Q: Which surface does the binder cover? The target is the Mu-like prophage protein gp36 from Cardiobacteriaceae: MNYCTARDLIAHANRASLITQLAGNDYGALPAPAATLDYFETGNAAPGYEDTLAALKARTEQAITLASGDIDGYLALLPGLQLPPQTLHAACMDMALFRLCERLEEESVIKQLNDSRHAYFNRLITGRAAVKNNPGYGSAQTTAPAAVFTDEQLRGY

The starting design is a 65-residue minibinder: SRKELFKEVKKIVKKYPNPQLRFLLFAQEVFDRTGDVELAMELHEKADQKYWDDEEFEKELEKYA

The two are predicted to dock like this:
Amino acid sequence: MNYCTARDLIAHANRASLITQLAGNDYGALPAPAATLDYFETGNAAPGYEDTLAALKARTEQAITLASGDIDGYLALLPGLQLPPQTLHAACMDMALFRLCERLEEESVIKQLNDSRHAYFNRLITGRAAVKNNPGYGSAQTTAPAAVFTDEQLRGY
Amino acid sequence: SRKELFKEVKKIVKKYPNPQLRFLLFAQEVFDRTGDVELAMELHEKADQKYWDDEEFEKELEKYA
Repeated sequence: MNYCTARDLIAHANRASLITQLAGNDYGALPAPAATLDYFETGNAAPGYEDTLAALKARTEQAITLASGDIDGYLALLPGLQLPPQTLHAACMDMALFRLCERLEEESVIKQLNDSRHAYFNRLITGRAAVKNNPGYGSAQTTAPAAVFTDEQLRGY
Repeated sequence: SRKELFKEVKKIVKKYPNPQLRFLLFAQEVFDRTGDVELAMELHEKADQKYWDDEEFEKELEKYA
């Protein structure tokens, strides 16, 4: 399941002023940002940019698929938790944009947004795994089963 | 207190110039310190509602302090 569209992701990149930096060395330069956005909106490629735009679209689709796969992997470890669709959409855009921007500096905003999204999902997962360390959540035994049930069974001996 | 926690976390994320990054990192740091899933989901959802600027972010955080 894809949590964002290529159209939305390219608009997201445009808000970060990244469109002109998305061309790979092997694909040539992209047209002006407005023409790049138009391609993702309408399918019309500016003359002379057909191959570069098609390559960007393919890279964009792959980045979205991979980011959505990461999110699906996290959600599989969070059964019963309903995250807002808006958060899943925003996380997908940040994570996919990071994948598109392969040559980022270590402290780039794009990398830090990506890392924060991964940290959020991981903290949710870790928090559910640590239910036994927070007795107020003991009723959610499907997420931290072994220690709770095993300790109670052993004390019966 | 929550008020003191928010004040402390705001100082930590102040070094980041991008307001959207600051809001997201604020939400995540609060989550890391509290373990409060409901608050974490609320703050992350707020961060994702729009593209925030500095003035809007500071004003919104006053609601949580």

A: A mostly helical surface, including the target's stretch from Val109 to Arg128 and a neighboring patch around Leu83 and Pro84. The binder meets it chiefly with helices 2 and 3. All structures and outcomes here are computed, with no experimental check.

Q: Each mutant builds on the incumbent, the best design so far. Does M41A/D54P tighten or loosen the modelled complex?

A: It loosens it greatly, leaving no reliable pose. The binder's Met41, in helix 3, rests on the target's Leu81 and Leu83; Asp54 has no lasting contact. Alanine removes hydrophobic bulk and proline may disrupt helix 4, so either could be responsible.

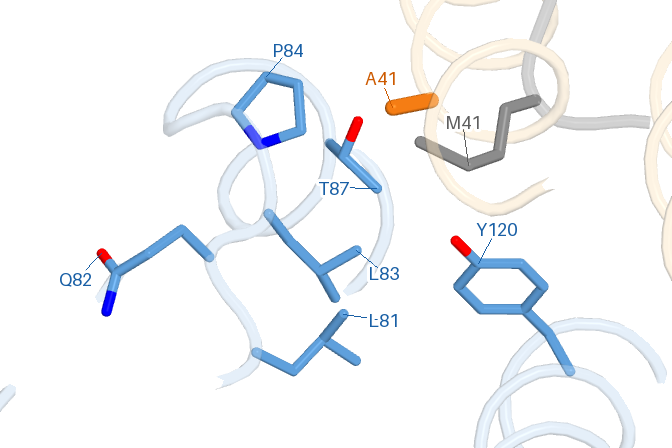
M41A near the target's Leu81, Leu83 and Pro84, with the old side chain gray, the new orange and target residues blue. Here and below, any dashes link polar atoms that lie close in one sampled model; the text counts only contacts that most of the models share.

Q: Is it correct that L61V outperforms the incumbent?

A: Yes, it is predicted to bind better and is carried forward. Neither leucine nor valine at this helix 4 position steadily touches the target, so contacts don't explain the gain.

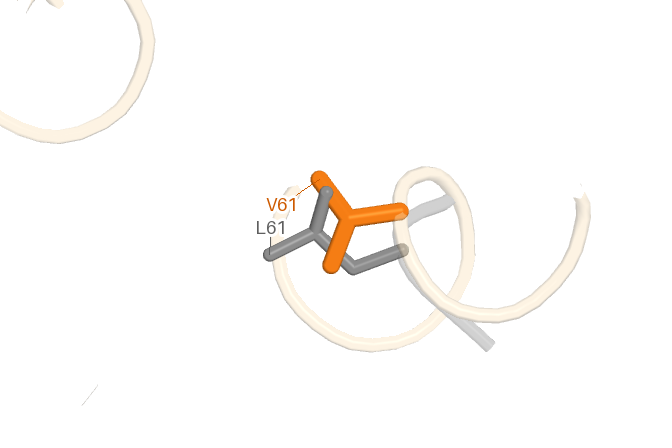
L61V, with no target residue close enough to draw.

Q: Does Q28A/Y51F bring stronger binding?

A: No, predicted binding weakens sharply. The binder's Gln28, in helix 2, lies against the target's Ala119 and Tyr120 and hydrogen-bonds to the latter's backbone; alanine loses all that. The binder's loop residue Tyr51 hydrogen-bonds to the target's His12 and Arg15. Phenylalanine, lacking the hydroxyl, settles against the target's Leu97, Val109, Ile110 and Leu113 in a different pose. Both losses may matter.

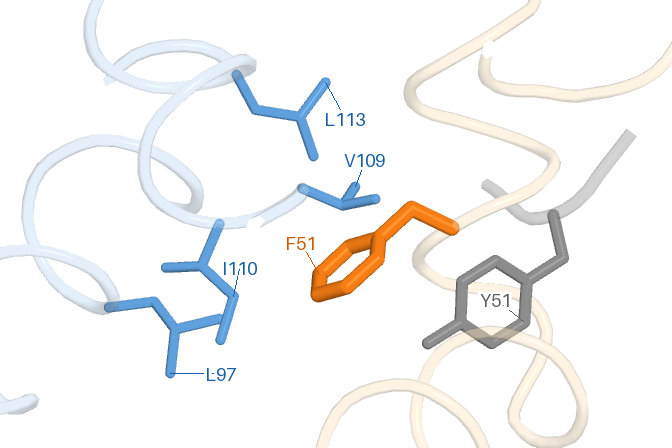
Y51F by the target's Leu97, Val109, Ile110 and Leu113, with the old binder overlaid on the new pose.

Q: Does Q28W/D48Y tighten or loosen the complex?

A: It loosens it severely in the model, with no dependable placement. Besides replacing Gln28, it removes the binder's Asp48 in helix 3, which touches the target's Ala90, makes a backbone hydrogen bond with Gln86 and forms a salt bridge with Arg117. Two bulky rings probably suit these polar sites poorly.

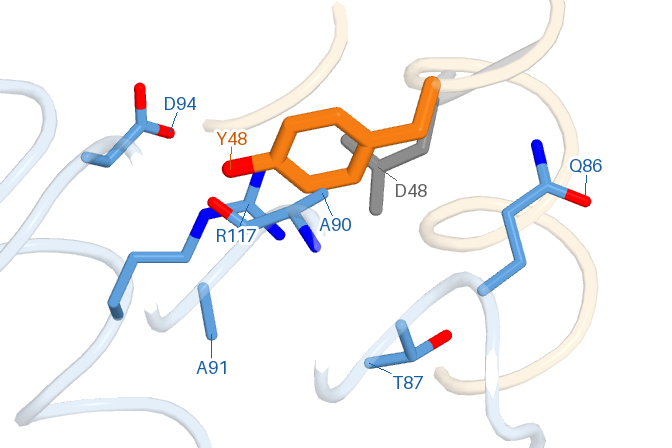
D48Y overlaid on the earlier pose, near the target's Gln86, Ala90 and Arg117.

Q: Does R33W outperform the incumbent?

A: No, it is predicted to underperform. The binder's Arg33, in helix 2, has no stable contact. Tryptophan reaches the target's Phe149, but the pose shifts, perhaps costing more than the new contact provides.

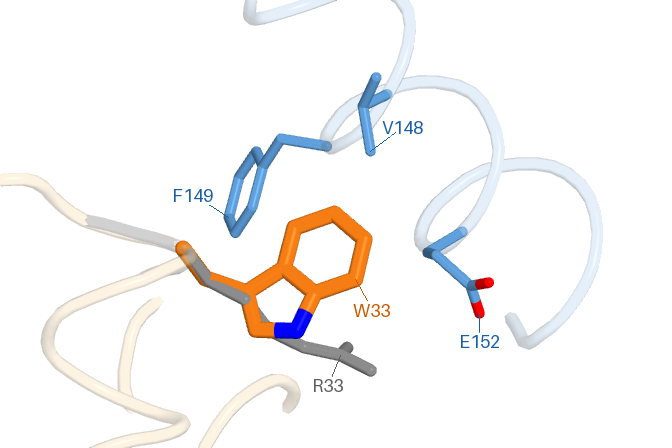
R33W near the target's Phe149, with the old binder overlaid on the new pose.

Q: Is binding stronger with Y16F/L24R?

A: No, it is predicted to be much weaker, and the pose moves. Binder loop position 16 trades the target's Gln112 for Phe149 and Leu154. The binder's Leu24, in helix 2, lies against the target's Arg117; arginine there gains a salt bridge to Asp94 but puts two positive charges close together. That repulsion may contribute, though neither edit is isolated.

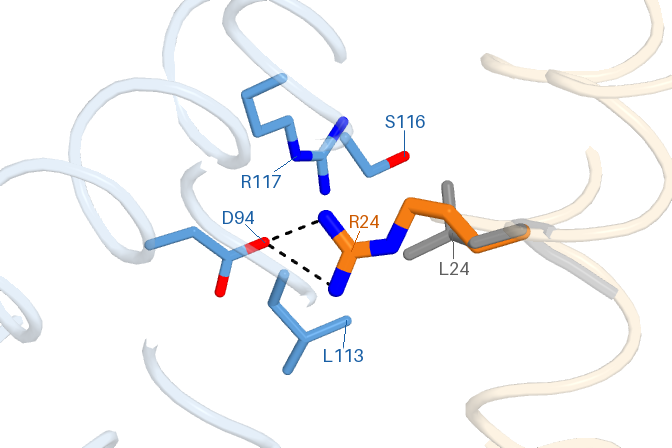
L24R near the target's Asp94 and Arg117, with the old binder overlaid on the new pose.

Q: Does L21W/M41S tighten or loosen things?

A: The computed complex is far looser. The binder's Leu21, in helix 2, nestles against the target's Val109, Gln112 and Leu113; tryptophan exchanges Gln112 for Ala16. Serine at 41 leaves the target's Leu83 and Pro84, only grazing Tyr120, Arg123 and Leu124. The binder shifts and loses hydrogen bonds from Gln28 and Asp48, plausibly because one new side chain is too large and the other too small.

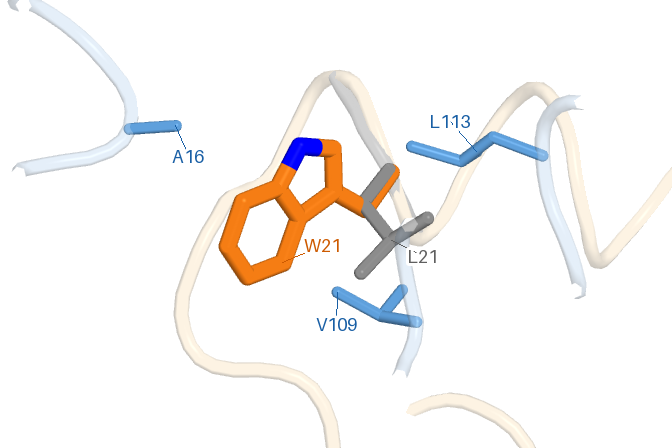
L21W by the target's Ala16, Val109 and Leu113, with the old binder overlaid on the new pose.

Q: Would L21M/F31A outperform the incumbent?

A: No, it falls far behind in the prediction, without a trustworthy pose. The binder's Phe31, in helix 2, covers the target's Tyr120, Arg123 and Leu124. Losing that ring seems more disruptive than swapping Leu21 for flexible methionine, but the effects cannot be separated.

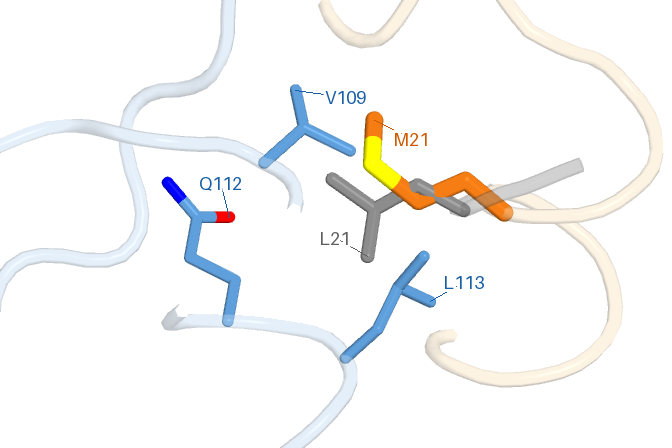
L21M beside the target's Val109, Gln112 and Leu113.

Q: Does V37I/M41I strengthen binding?

A: Yes, stronger binding is predicted, and both helix 3 edits join the incumbent. The binder's Val37 touches only the target's Leu124, while the longer isoleucine also reaches Gly127 and Arg128. Ile41 keeps methionine's contacts with the target's Leu83 and Pro84. Fuller hydrophobic packing may explain the pair's gain.

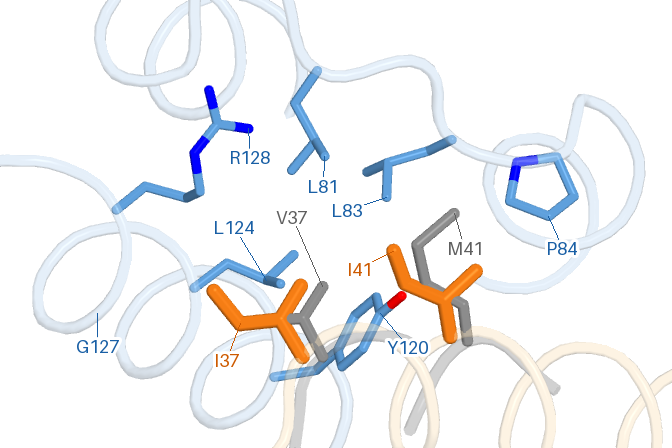
V37I/M41I near the target's Leu83, Pro84, Leu124, Gly127 and Arg128.

Q: Is the complex tighter or looser with D32I/I37Q?

A: Much looser, as modelled. The binder's Asp32, in helix 2, just brushes the target's Arg123; isoleucine leans on it but has no charge to offer. Polar Gln37 leaves the target's Leu124 patch to hydrogen-bond with Gln82's backbone. The pose shifts, breaking hydrogen bonds from the binder's Gln28 and Asp48. Either edit could be the cause.

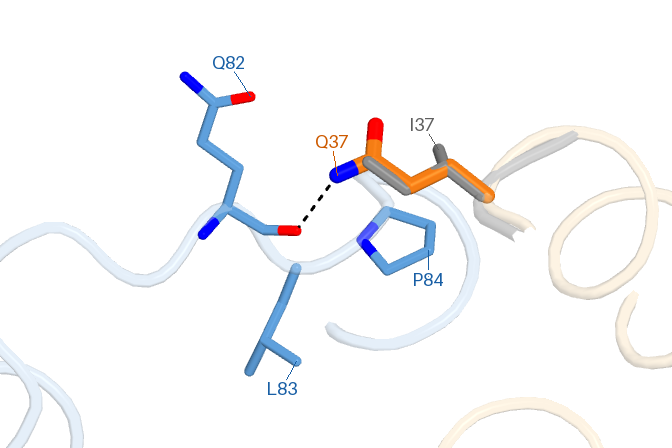
I37Q near the target's Gln82, with the old binder overlaid on the new pose.

Q: Does L25T beat the incumbent?

A: No, predicted performance is about on par, so Leu25 stays. This helix 2 residue only skims the target's Gln112 and Ser116, which may be why threonine can drop those contacts. Elsewhere, the binder's Asp32 gains a salt bridge while Leu21, Gln28 and Ile37 each lose an interaction.

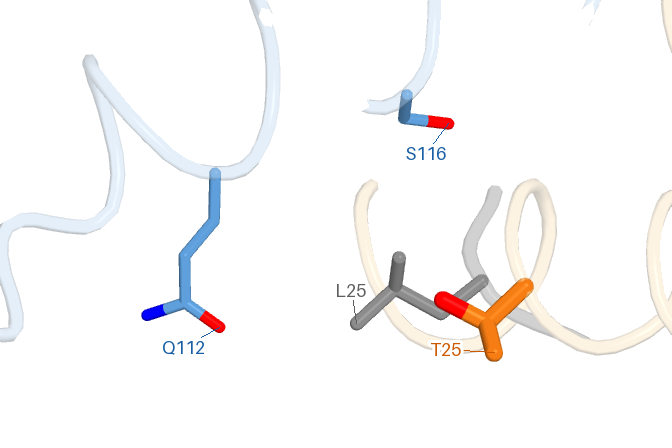
L25T beside the target's Gln112 and Ser116.

Q: Does I41A give stronger binding?

A: No, predicted binding drops steeply and no reliable pose remains. This lone edit suggests that a methyl group cannot replace isoleucine against the target's Leu83 and Pro84, consistent with the earlier alanine and serine mutants.

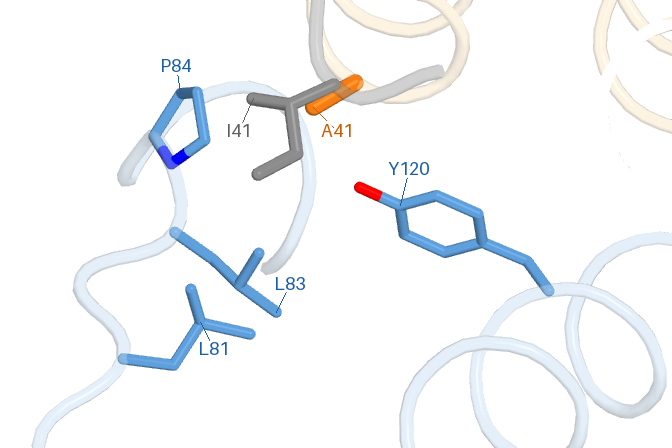
I41A overlaid on the earlier pose, near the target's Leu83 and Pro84.

Q: Does D32F tighten or loosen the complex?

A: The modelled complex loosens greatly. Phenylalanine makes a backbone hydrogen bond with the target's Arg123 but removes the nearby negative charge. The binder's Gln28 abandons the target's Ala119 and Tyr120 for Ser116, suggesting that the ring unsettles neighboring contacts.

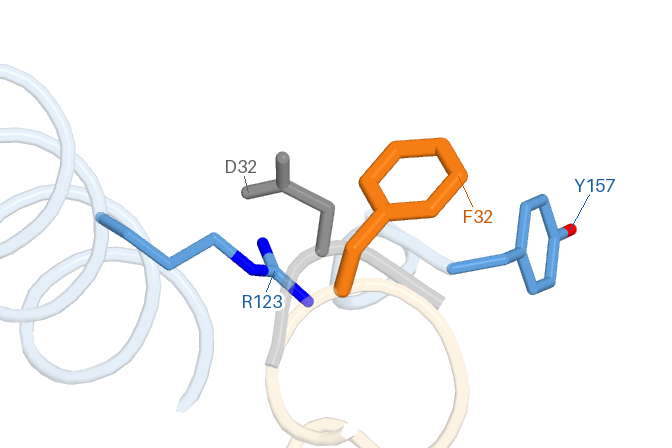
D32F near the target's Arg123 and Tyr157.

Q: Does I37Y outperform the incumbent?

A: No, it is predicted to be roughly level, and Ile37 stays. Tyrosine keeps contact with the target's Leu124 and Gly127, gives up Arg128 and hydrogen-bonds to Leu124's backbone. The site apparently has room for a ring.

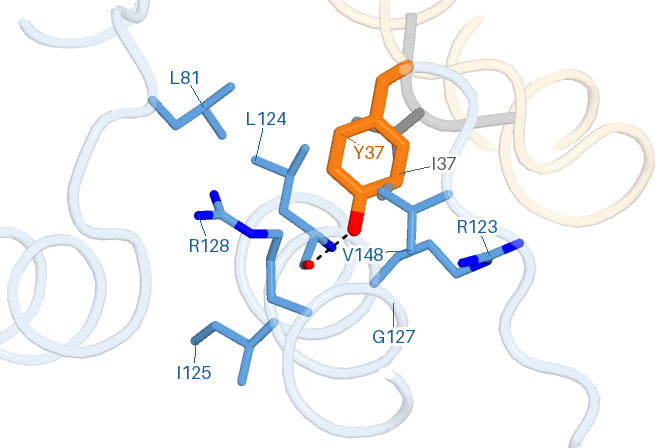
I37Y near the target's Leu124, Gly127 and Arg128.

Q: Does I37L/D48P bring stronger binding?

A: No, predicted binding is far weaker, with no credible pose. Leucine is a modest change against the target's Leu124, whereas proline removes the salt bridge to its Arg117 and may kink the binder's helix 3. Proline is the likelier cause, though it is not isolated.

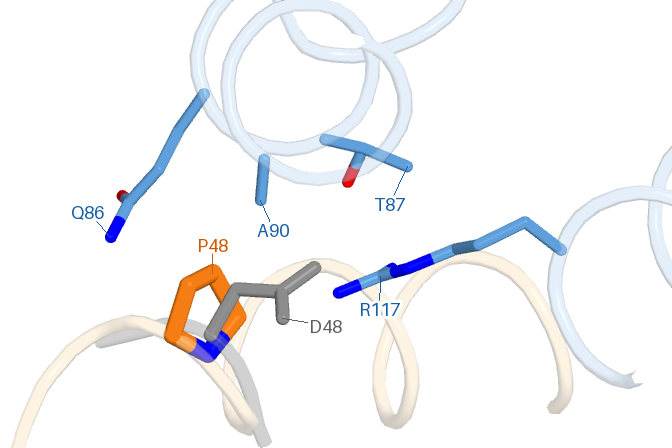
D48P overlaid on the earlier pose, near the target's Gln86, Ala90 and Arg117.

Q: Does D32E/A65I tighten or loosen the complex?

A: It tightens the predicted complex, and both edits are kept. Glutamate, one carbon longer than aspartate, lies along the target's Arg123 and forms a salt bridge with it. The binder's Gln28 switches its hydrogen bond from the target's Tyr120 backbone to Ala119's, and Tyr51 gains one to His12. Terminal position 65 makes no steady contact either way, so the salt bridge is the more plausible explanation, though unproven.

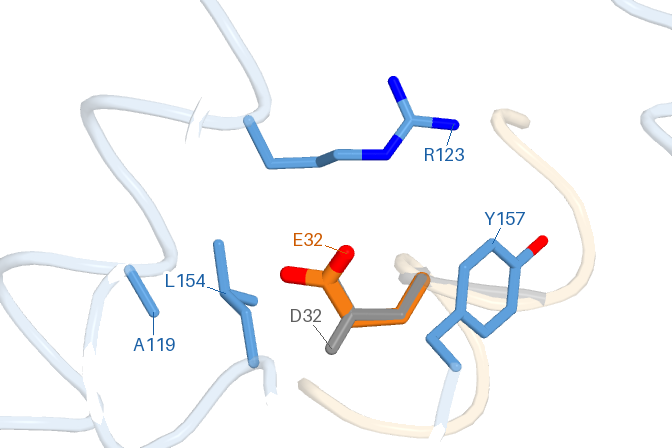
D32E near the target's Ala119 and Arg123, with the old binder overlaid on the new pose.

Q: Which design is best overall?

A: The one carrying D32E/V37I/M41I/L61V/A65I, predicted to bind far better than the start, with a confidently modelled interface: SRKELFKEVKKIVKKYPNPQLRFLLFAQEVFERTGDIELAIELHEKADQKYWDDEEFEKEVEKYI

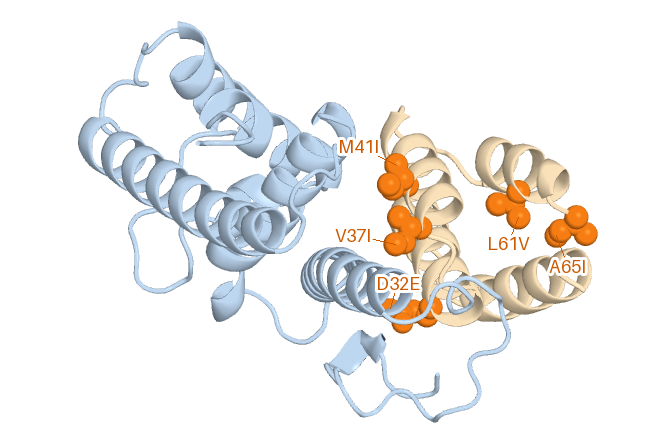
The final complex, with the target pale blue, the binder pale orange and side chains changed from the start as orange spheres.

Q: What does this target want from a binder?

A: The predictions favor hydrophobic binder side chains on its helices and loop: Leu21 against the target's Val109 and Leu113, Leu24 against Ser116 and Arg117, Phe31 against Tyr120 and Leu124, isoleucine or tyrosine at 37 against Leu124, and Ile41 against Leu83 and Pro84.

They also favor matched polar partners: the binder's Glu32 and Asp48 for the target's Arg123 and Arg117, Gln28 for the backbone around Ala119, and Tyr51 for His12 and Arg15.

They disfavor alanine at binder position 41, phenylalanine at 32 and tryptophan at 33. Less certainly, because the evidence comes from paired edits, they argue against helical prolines, positive charge at 24, and stripping away the ring at 31 or the polar groups at 28, 48 and 51.